# Mutating an antibody Fv against a Synergistota acylphosphatase

The starting design is an antibody Fv that sits across helices and neighbouring loops of an acylphosphatase from Synergistota. Every structure and binding outcome here is computed, and none is measured.

Target: MGDHKCVRVIITGIVQGVGFRWRARRTAMALDVHGWIRNRPDGSVEAVLQGPSNLVDEMLDWVSKGPPGAVVMGITTSPCEADPDLPDFQILGSG

Starting design: VH: QVQLVQSGAEVKKPGASVKVSCKAFGYNFTKHLMHWVRQAPGQGLEWVGWINPIIGKTNYAQKFQGRVTMTRDTSISTAYMELSRLRSDDTAVYYCARSGGHDDALAIWGQGTMVTVSS VL: DIQMTQSPSSVSASVGDRVTIACRASESVGNFLNWYQQRPGKAPQLLIYAANFLHSGVPSRFSGSGSGTDFTLTINSLQPEDFATYYCQQEYREPFTFGGGTKLEIK

In silico complex, binder last:
């Protein structure tokens, strides 16, 4: 309980059209990390990651490198309010 | 040096169970999924499933649901695969294989464990 | 399950030849396609990941191409150590199925 967190992430670089969202969801589900991920119109990827702090950190480490073919140039994180009703990790439409 | 070392060959009768071990060396055992793949004699490769060593979560091919159990002991960096209610068509070499760092390709393989099921 | 179909099932070739091996997925797998080499009596070894990235230490005579459903492994200028069985594997969705294999034999 005290070891849970929610983190909002903005990922910049060559990160769209490289399977980022699909591979991220696979990784999040293997870690039981909840949240969502989406492409933004400006070419960045946005995600919310929530779960046990150590597992969110594992997911953040993955996000910092991304899948083969991605070039992550920057990551911005901020805390977020957890949504206890999210059932798993989802890919959302562009926003 | 990154390496996976598996337990020795097993001979079993139909109906028995087998438990194969896979000890990891030279990397952080919890940072990578561990996969199991089998190969019947003269046949191709068949994916059995994976385990996430951090939380013990598993994913099995439908064909093995209800007969396979994958576990791990992180204190000794060892993964296990147990297959129950063995039948002769379970005769195969069983491999453990580790996923890559930034992809899920199976870059590191154990040497294989031959499991023979015969009456 | 996603079926992976390799062709040909075997090929006979000479040292120095160029060989292509095809792999077709029953549905799109994007670029989540790997190639493995297995020499007789040995564990498989990764050659190519994400359709066209060479694994560390793999000679440049190997190359991969394709996306979606149709993939090709190409070996330029075959060497004696290349006579082995080759497998494709999709990593798009569990179960991570393999192709049936292509055995490359010396002519």

Numbering runs sequentially along each chain rather than following an antibody scheme. CDR-H2 covers target Met29 to Asp32, and VH Lys31 pairs with target Glu58. CDR-L1 and CDR-L3 gather around target Trp22, Arg23 and Arg26, while CDR-H3 and the CDR-L2 region meet at target Pro68. Each variant is compared with the parent sequence, the best design so far.

## VL p.Phe53Lys

VL Phe53, in CDR-L2, rests against target Pro68. The predicted consequence of lysine is greatly weakened binding. No reliable pose emerges, but a flexible, charged side chain plausibly covers proline less well than an aromatic ring.

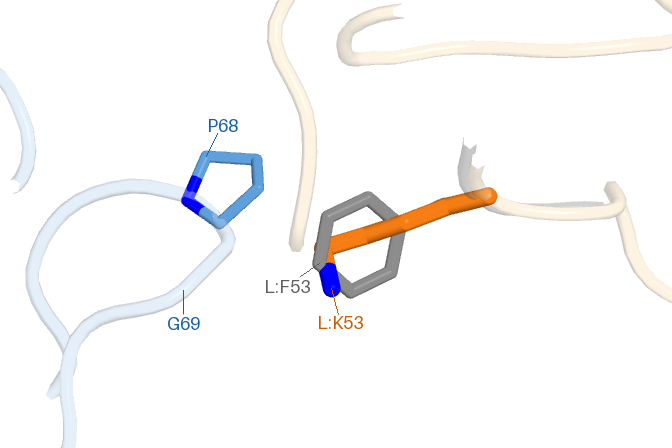
VL p.Phe53Lys overlaid on the parent pose, with the old side chain gray, the new one orange, and target Pro68 and Gly69 blue. Each close-up shows one of several predicted models, with close polar atoms joined by dashes; the text follows the consensus of the predictions, so the two can differ.

## VL p.Tyr92Asp + p.Phe96Met

In CDR-L3, Tyr92 lies against target Trp22 and hydrogen-bonds through its backbone to Trp22 and Arg26; VL Phe96 also contacts that arginine. Compared with the parent sequence, the pair is predicted to reduce affinity sharply. The pose is uncertain, and losing either ring could be responsible.

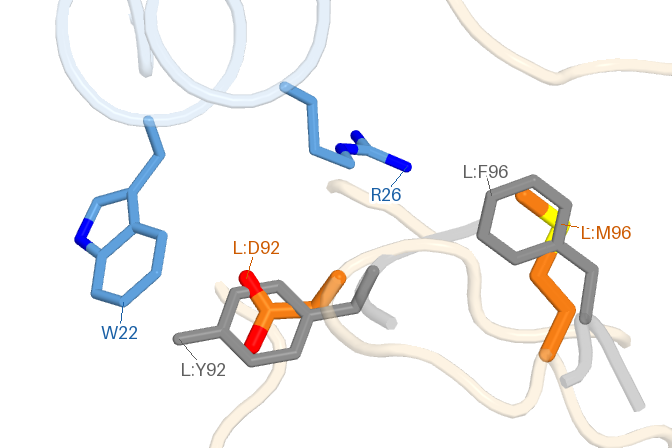
VL p.Tyr92Asp + p.Phe96Met with target Trp22 and Arg26.

## VL p.Tyr49Phe

Framework residue VL Tyr49 contacts target Pro68. Under this mutation, predicted affinity falls steeply, and the Fv cannot be placed reliably. Only a hydroxyl is removed, so the packing contact does not explain the loss.

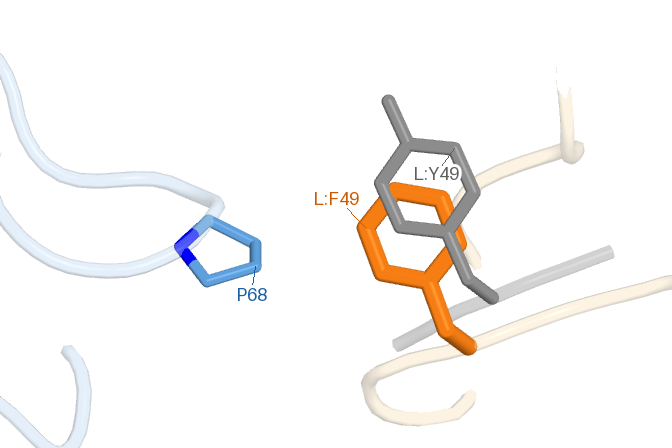
VL p.Tyr49Phe beside target Pro68.

## VH p.His102Gly + VL p.Phe53Trp

VH His102, in CDR-H3, grazes target Gly66, Pro67 and Pro68, while VL Phe53 leans on Pro68. Bearing both mutations, the Fv is expected to bind far less strongly. No dependable pose results. Glycine may loosen the loop, or tryptophan may crowd the proline.

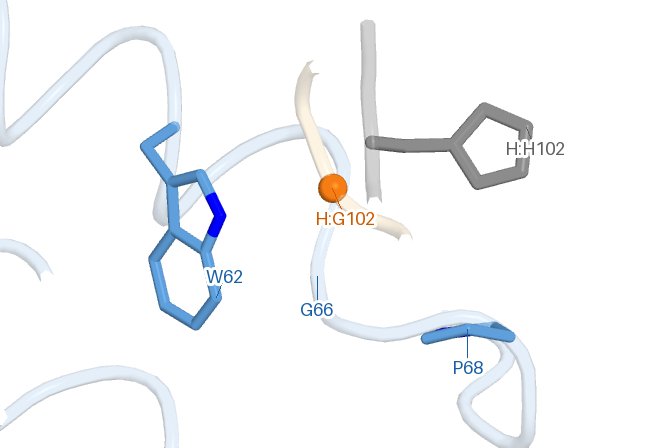
VH p.His102Gly with target Trp62, Gly66 and Pro68.

## VL p.Phe32Tyr

VL Phe32, in CDR-L1, nestles against target Trp22 and Arg23. With tyrosine, the modelled interface becomes much weaker. Its geometry is unresolved, though the site may have no room or partner for a hydroxyl.

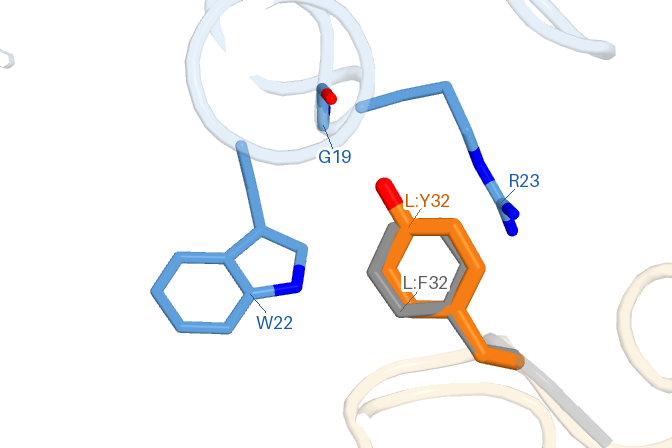
VL p.Phe32Tyr overlaid on the parent pose near target Gly19, Trp22 and Arg23.

## VL p.Gly30Asp + p.Phe32Asp

VL Gly30 has no steady target contact, whereas VL Phe32 meets target Trp22 and Arg23. The computed consequence of two aspartates is severely weakened binding. No convincing pose remains. Lost aromatic packing is a likely cause, but this variant cannot separate the mutations.

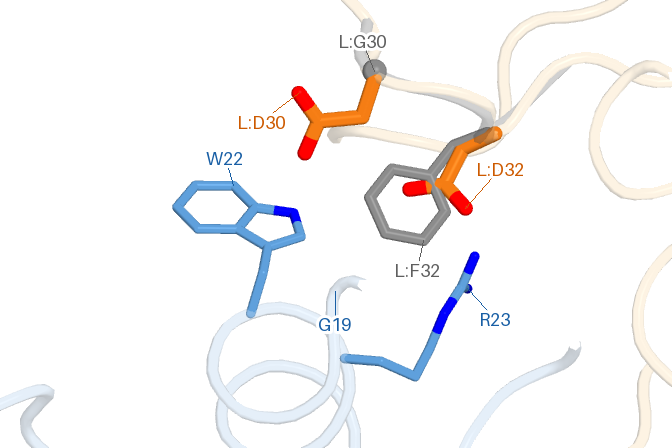
VL p.Gly30Asp + p.Phe32Asp overlaid on the parent pose near target Gly19, Trp22 and Arg23.

## VL p.Glu91Tyr

The backbone of VL Glu91, in CDR-L3, hydrogen-bonds to target Arg26. Relative to the parent sequence, tyrosine is predicted to reduce affinity greatly. The docking becomes uncertain. Although tyrosine could offer the same backbone bond, it adds bulk and removes a negative charge that probably suits the nearby arginines.

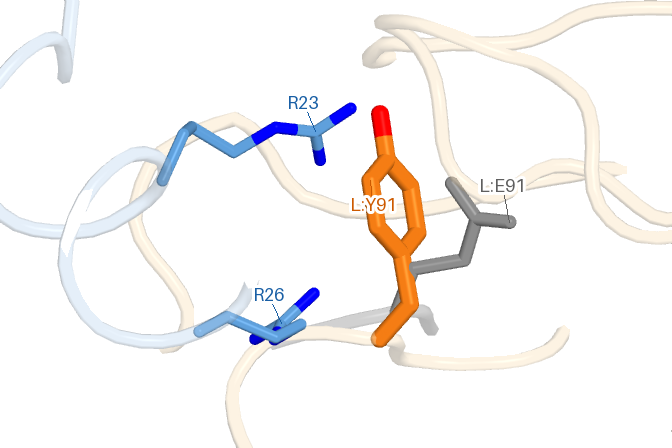
VL p.Glu91Tyr with target Arg23 and Arg26.

## VL p.Phe32Asp

Here aspartate alone replaces the ring lying against target Trp22 and Arg23. Under this mutation, computed affinity drops sharply, with no trustworthy pose. The loss therefore needs no change at VL Gly30, and suggests that a charge near target Arg23 cannot replace nonpolar packing.

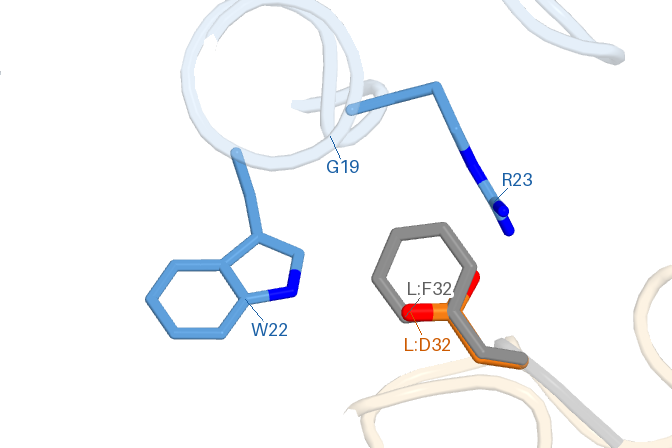
VL p.Phe32Asp overlaid on the parent pose near target Gly19, Trp22 and Arg23.

## VH p.Asp104Glu

VH Asp104, in CDR-H3, forms a salt bridge with target Arg26. Bearing glutamate, one methylene longer, the Fv is predicted to bind much more strongly, and this variant becomes the parent sequence.

VH Glu104 itself only brushes target Arg23 and Arg26. Instead, VL Glu91 gains a salt bridge with Arg26, and VH Lys57 gains packing against target Asp32. The benefit may thus be indirect, with the arginine released to a better-placed partner.

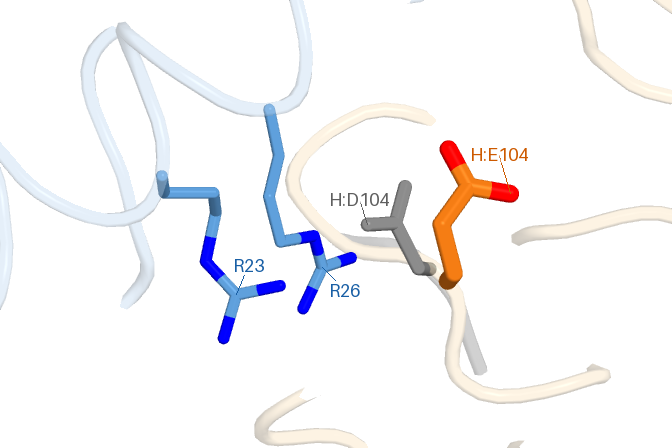
VH p.Asp104Glu with target Arg23 and Arg26.

## VH p.Lys31Phe + VL p.Tyr49Leu

VH Lys31, in CDR-H1, lies along target Glu58 in a salt bridge; VL Tyr49 touches target Pro68. The predicted consequence of replacing both is greatly weakened binding. The model settles on no clear pose. Losing the charge pair, the tyrosine ring or both could account for this.

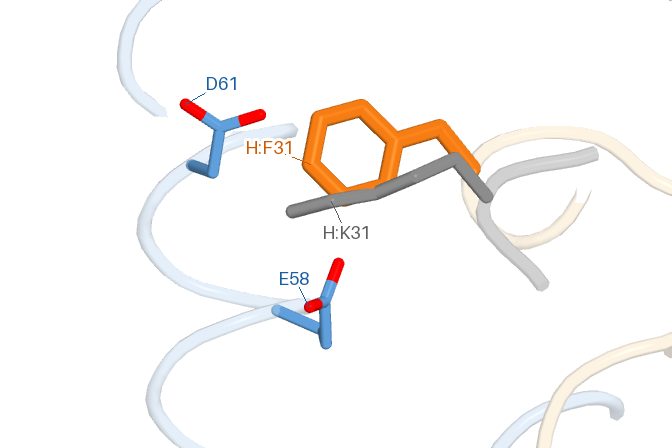
VH p.Lys31Phe with target Glu58 and Asp61.

## VH p.His102Leu

VH His102 now contacts target Lys65 and hydrogen-bonds to the backbone of Gly66. Compared with the parent sequence, leucine is predicted to reduce affinity steeply. It settles against target Thr27 and Leu31 instead. Its side chain cannot form hydrogen bonds, and the new packing apparently fails to compensate.

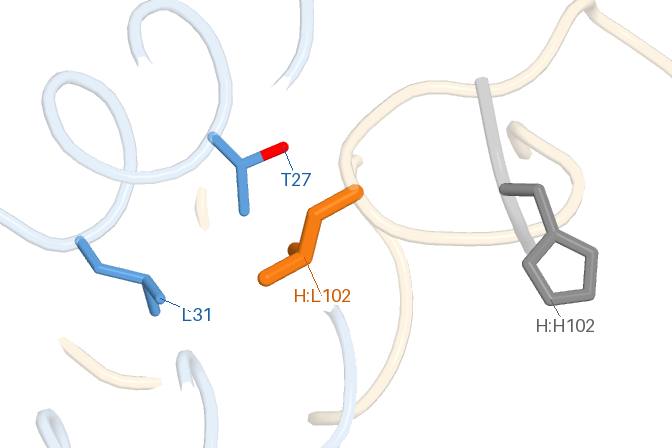
VH p.His102Leu near target Thr27 and Leu31, with the parent overlaid on the variant's pose.

## VH p.Lys57Met

VH Lys57, in CDR-H2, hydrogen-bonds to the target Met29 backbone, contacts Ala30 and Asp32, and forms a salt bridge with the latter. With methionine, expected affinity plunges, leaving the pose undefined. Methionine has similar reach but no ammonium group, which suggests that the polar contacts matter.

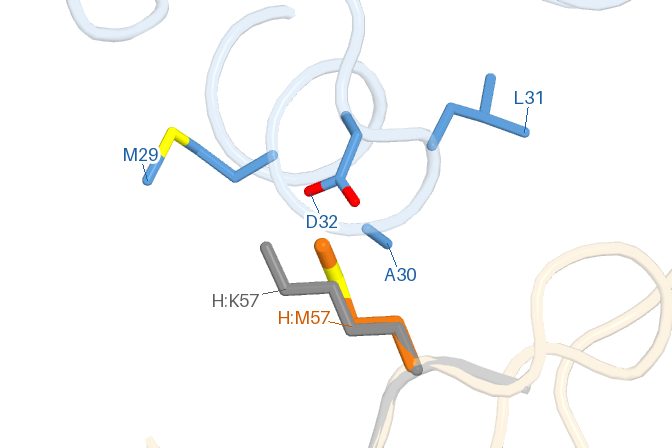
VH p.Lys57Met overlaid on the parent pose near target Met29 to Asp32.

## VH p.Leu33Phe + VL p.Phe32Pro

VH Leu33, in CDR-H1, skims target Ala30, and VL Phe32 adjoins target Trp22 and Arg23. Bearing this pair, the Fv is modelled to bind far less strongly, without a credible pose. Proline removes the aromatic face and constrains the backbone, though added bulk in VH may contribute.

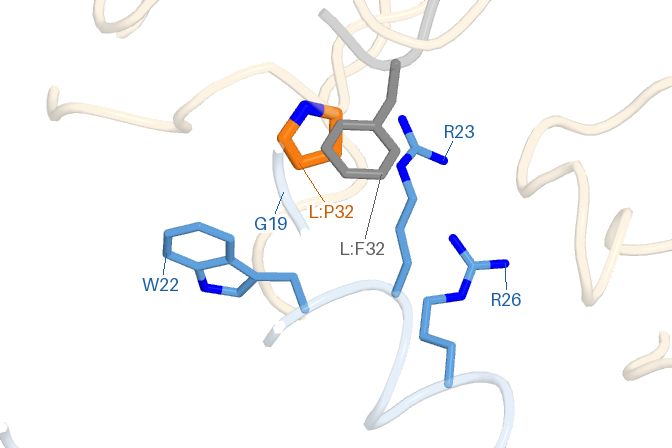
VL p.Phe32Pro with target Gly19, Trp22, Arg23 and Arg26.

## VH p.Ile54Leu + p.His102Gln

VH Ile54, in CDR-H2, rests on target Leu55 and Glu58, while VH His102 engages target Lys65 and Gly66. Under these mutations, the predicted interface becomes stronger, and both join VH p.Asp104Glu in the parent sequence.

VH Leu54 keeps the same partners. VH Gln102 hydrogen-bonds to the backbones of target Trp62 and Gly66 and lies against Trp62 and Lys65. Elsewhere, VH Leu33 closes onto target Ala30, and VL Phe53 leaves target Pro68. Glutamine's flexible amide plausibly reaches the backbone better, but neither mutation is tested alone.

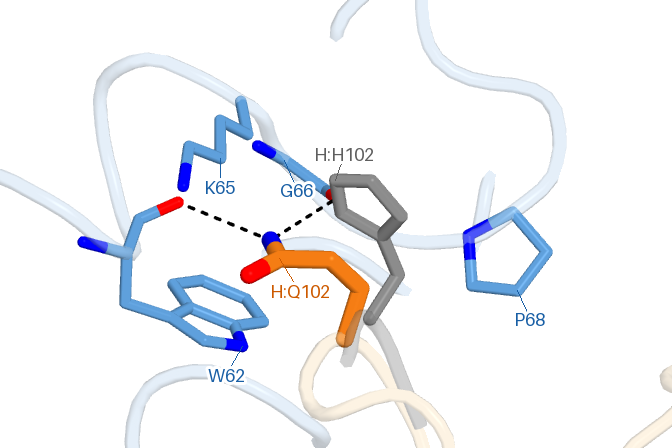
VH p.His102Gln with target Trp62, Lys65, Gly66 and Pro68.

## VH p.Ile55Tyr + VL p.Phe53Ser

VH Ile55, in CDR-H2, fits among target Leu31, Asp32 and Leu55; VL Phe53 now covers target Gly69. The expected consequence of the pair is much weaker binding. No secure placement is found. Tyrosine may overfill one site, or serine may leave the other bare.

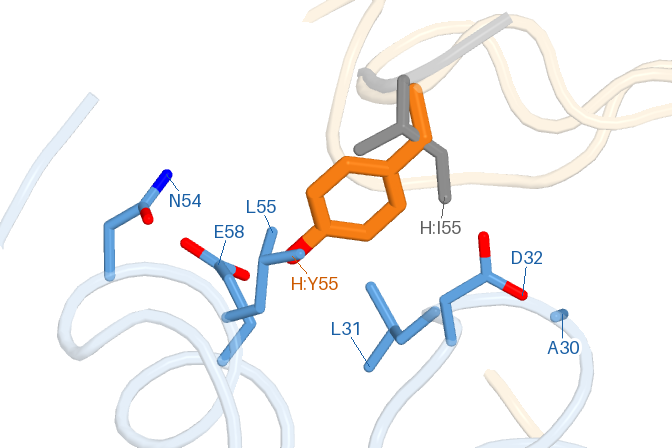
VH p.Ile55Tyr overlaid on the parent pose near target Leu31, Asp32 and Leu55.

## VH p.Gln102Met

VH Gln102 bonds to the target backbone at Trp62 and Gly66. Compared with the parent sequence, methionine is predicted to reduce affinity. It turns to target Thr27. VH Ile55 and Lys57 lose some packing, although VL Phe53 regains target Pro68. As with leucine, the likely cost is the lack of side-chain hydrogen bonding.

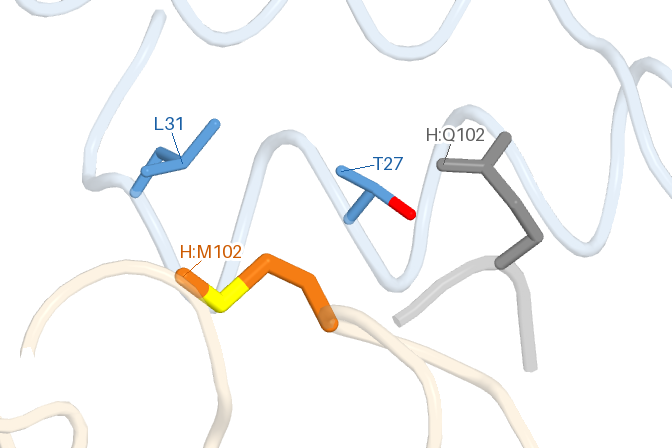
VH p.Gln102Met near target Thr27 and Leu31, with the parent overlaid on the variant's pose.

## VH p.Ile55Trp + VL p.Phe32Glu

VH Ile55 contacts target Leu31, Asp32 and Leu55, and VL Phe32 now spans target Gly19, Trp22 and Arg23. Under these mutations, predicted affinity falls heavily, and the pose is unreliable. Excess bulk in VH or a charge replacing the VL ring could each explain it.

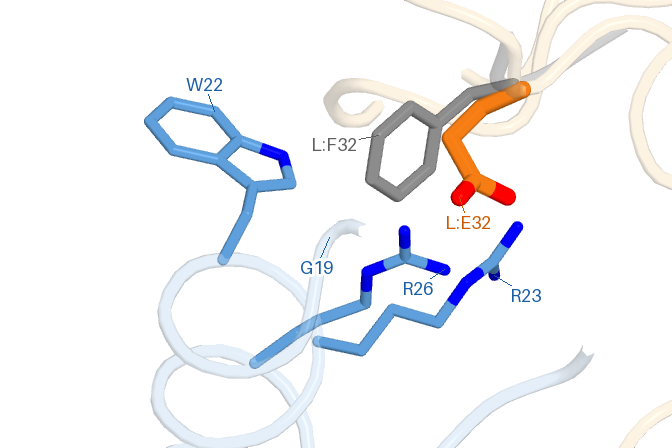
VL p.Phe32Glu overlaid on the parent pose near target Gly19, Trp22, Arg23 and Arg26.

## VH p.Glu104Tyr + VL p.Phe53Tyr

VH Glu104 lightly touches target Arg23 and Arg26, and VL Phe53 sits on target Gly69. Bearing two tyrosines, the Fv is predicted to bind about as strongly, so the parent sequence stays.

VH Tyr104 remains peripheral, while VL Tyr53 contacts target Pro68 and hydrogen-bonds to the Gly69 backbone. The backbones of VH Gln102 and Asp103 gain bonds to target Trp62 and Arg26, respectively. However, VH Leu54 loses target Glu58, and VH Asp103 loses target Pro68. The gains and losses may cancel.

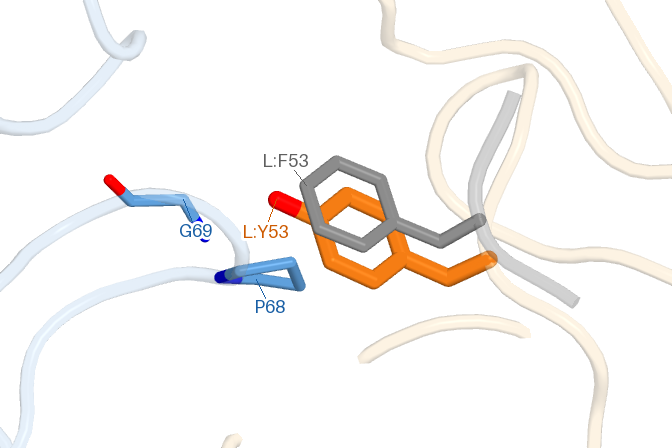
VL p.Phe53Tyr with target Pro68 and Gly69.

## VH p.Ile54Leu + p.His102Gln + p.Asp104Glu

The best design overall carries these three mutations and is predicted to bind far more strongly than the start, with a confidently modelled interface.

Final design: VH: QVQLVQSGAEVKKPGASVKVSCKAFGYNFTKHLMHWVRQAPGQGLEWVGWINPLIGKTNYAQKFQGRVTMTRDTSISTAYMELSRLRSDDTAVYYCARSGGQDEALAIWGQGTMVTVSS VL: DIQMTQSPSSVSASVGDRVTIACRASESVGNFLNWYQQRPGKAPQLLIYAANFLHSGVPSRFSGSGSGTDFTLTINSLQPEDFATYYCQQEYREPFTFGGGTKLEIK

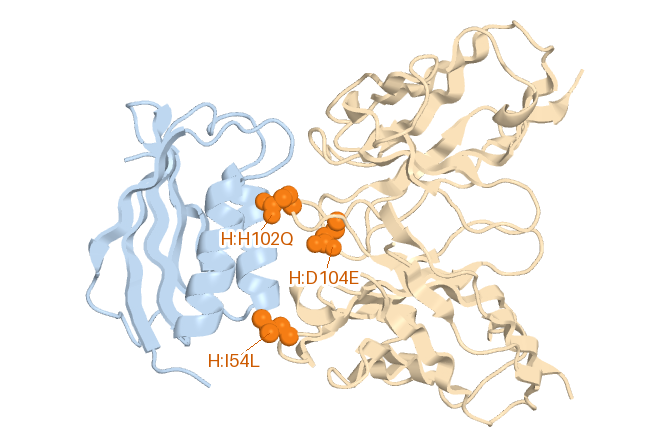
The final complex, with the target pale blue, the Fv pale orange and the mutated side chains as orange spheres.

Around target Trp22, Arg23 and Arg26, the predictions favor aromatic VL Phe32, Tyr92 and Phe96 alongside acidic VL Glu91. Near target Pro68 and Gly69, they favor VL Tyr49 and phenylalanine or perhaps tyrosine at VL 53. In VH, they favor lysines at 31 and 57 opposite target Glu58 and Asp32, aliphatic residues at 54 and 55, and a hydrogen-bonding side chain such as glutamine at 102. VH 104 fares better as glutamate than aspartate, yet may not need a charge. VH Trp50 and Asn52 hold target Ala30 but remain untested.

The predictions argue against tyrosine or aspartate at VL 32, phenylalanine at VL 49, lysine at VL 53, tyrosine at VL 91, and nonpolar replacements at VH 57 or 102. The preferences at VH 31, 54 and 55 and VL 92 and 96 are less certain, because they rest only on paired mutations.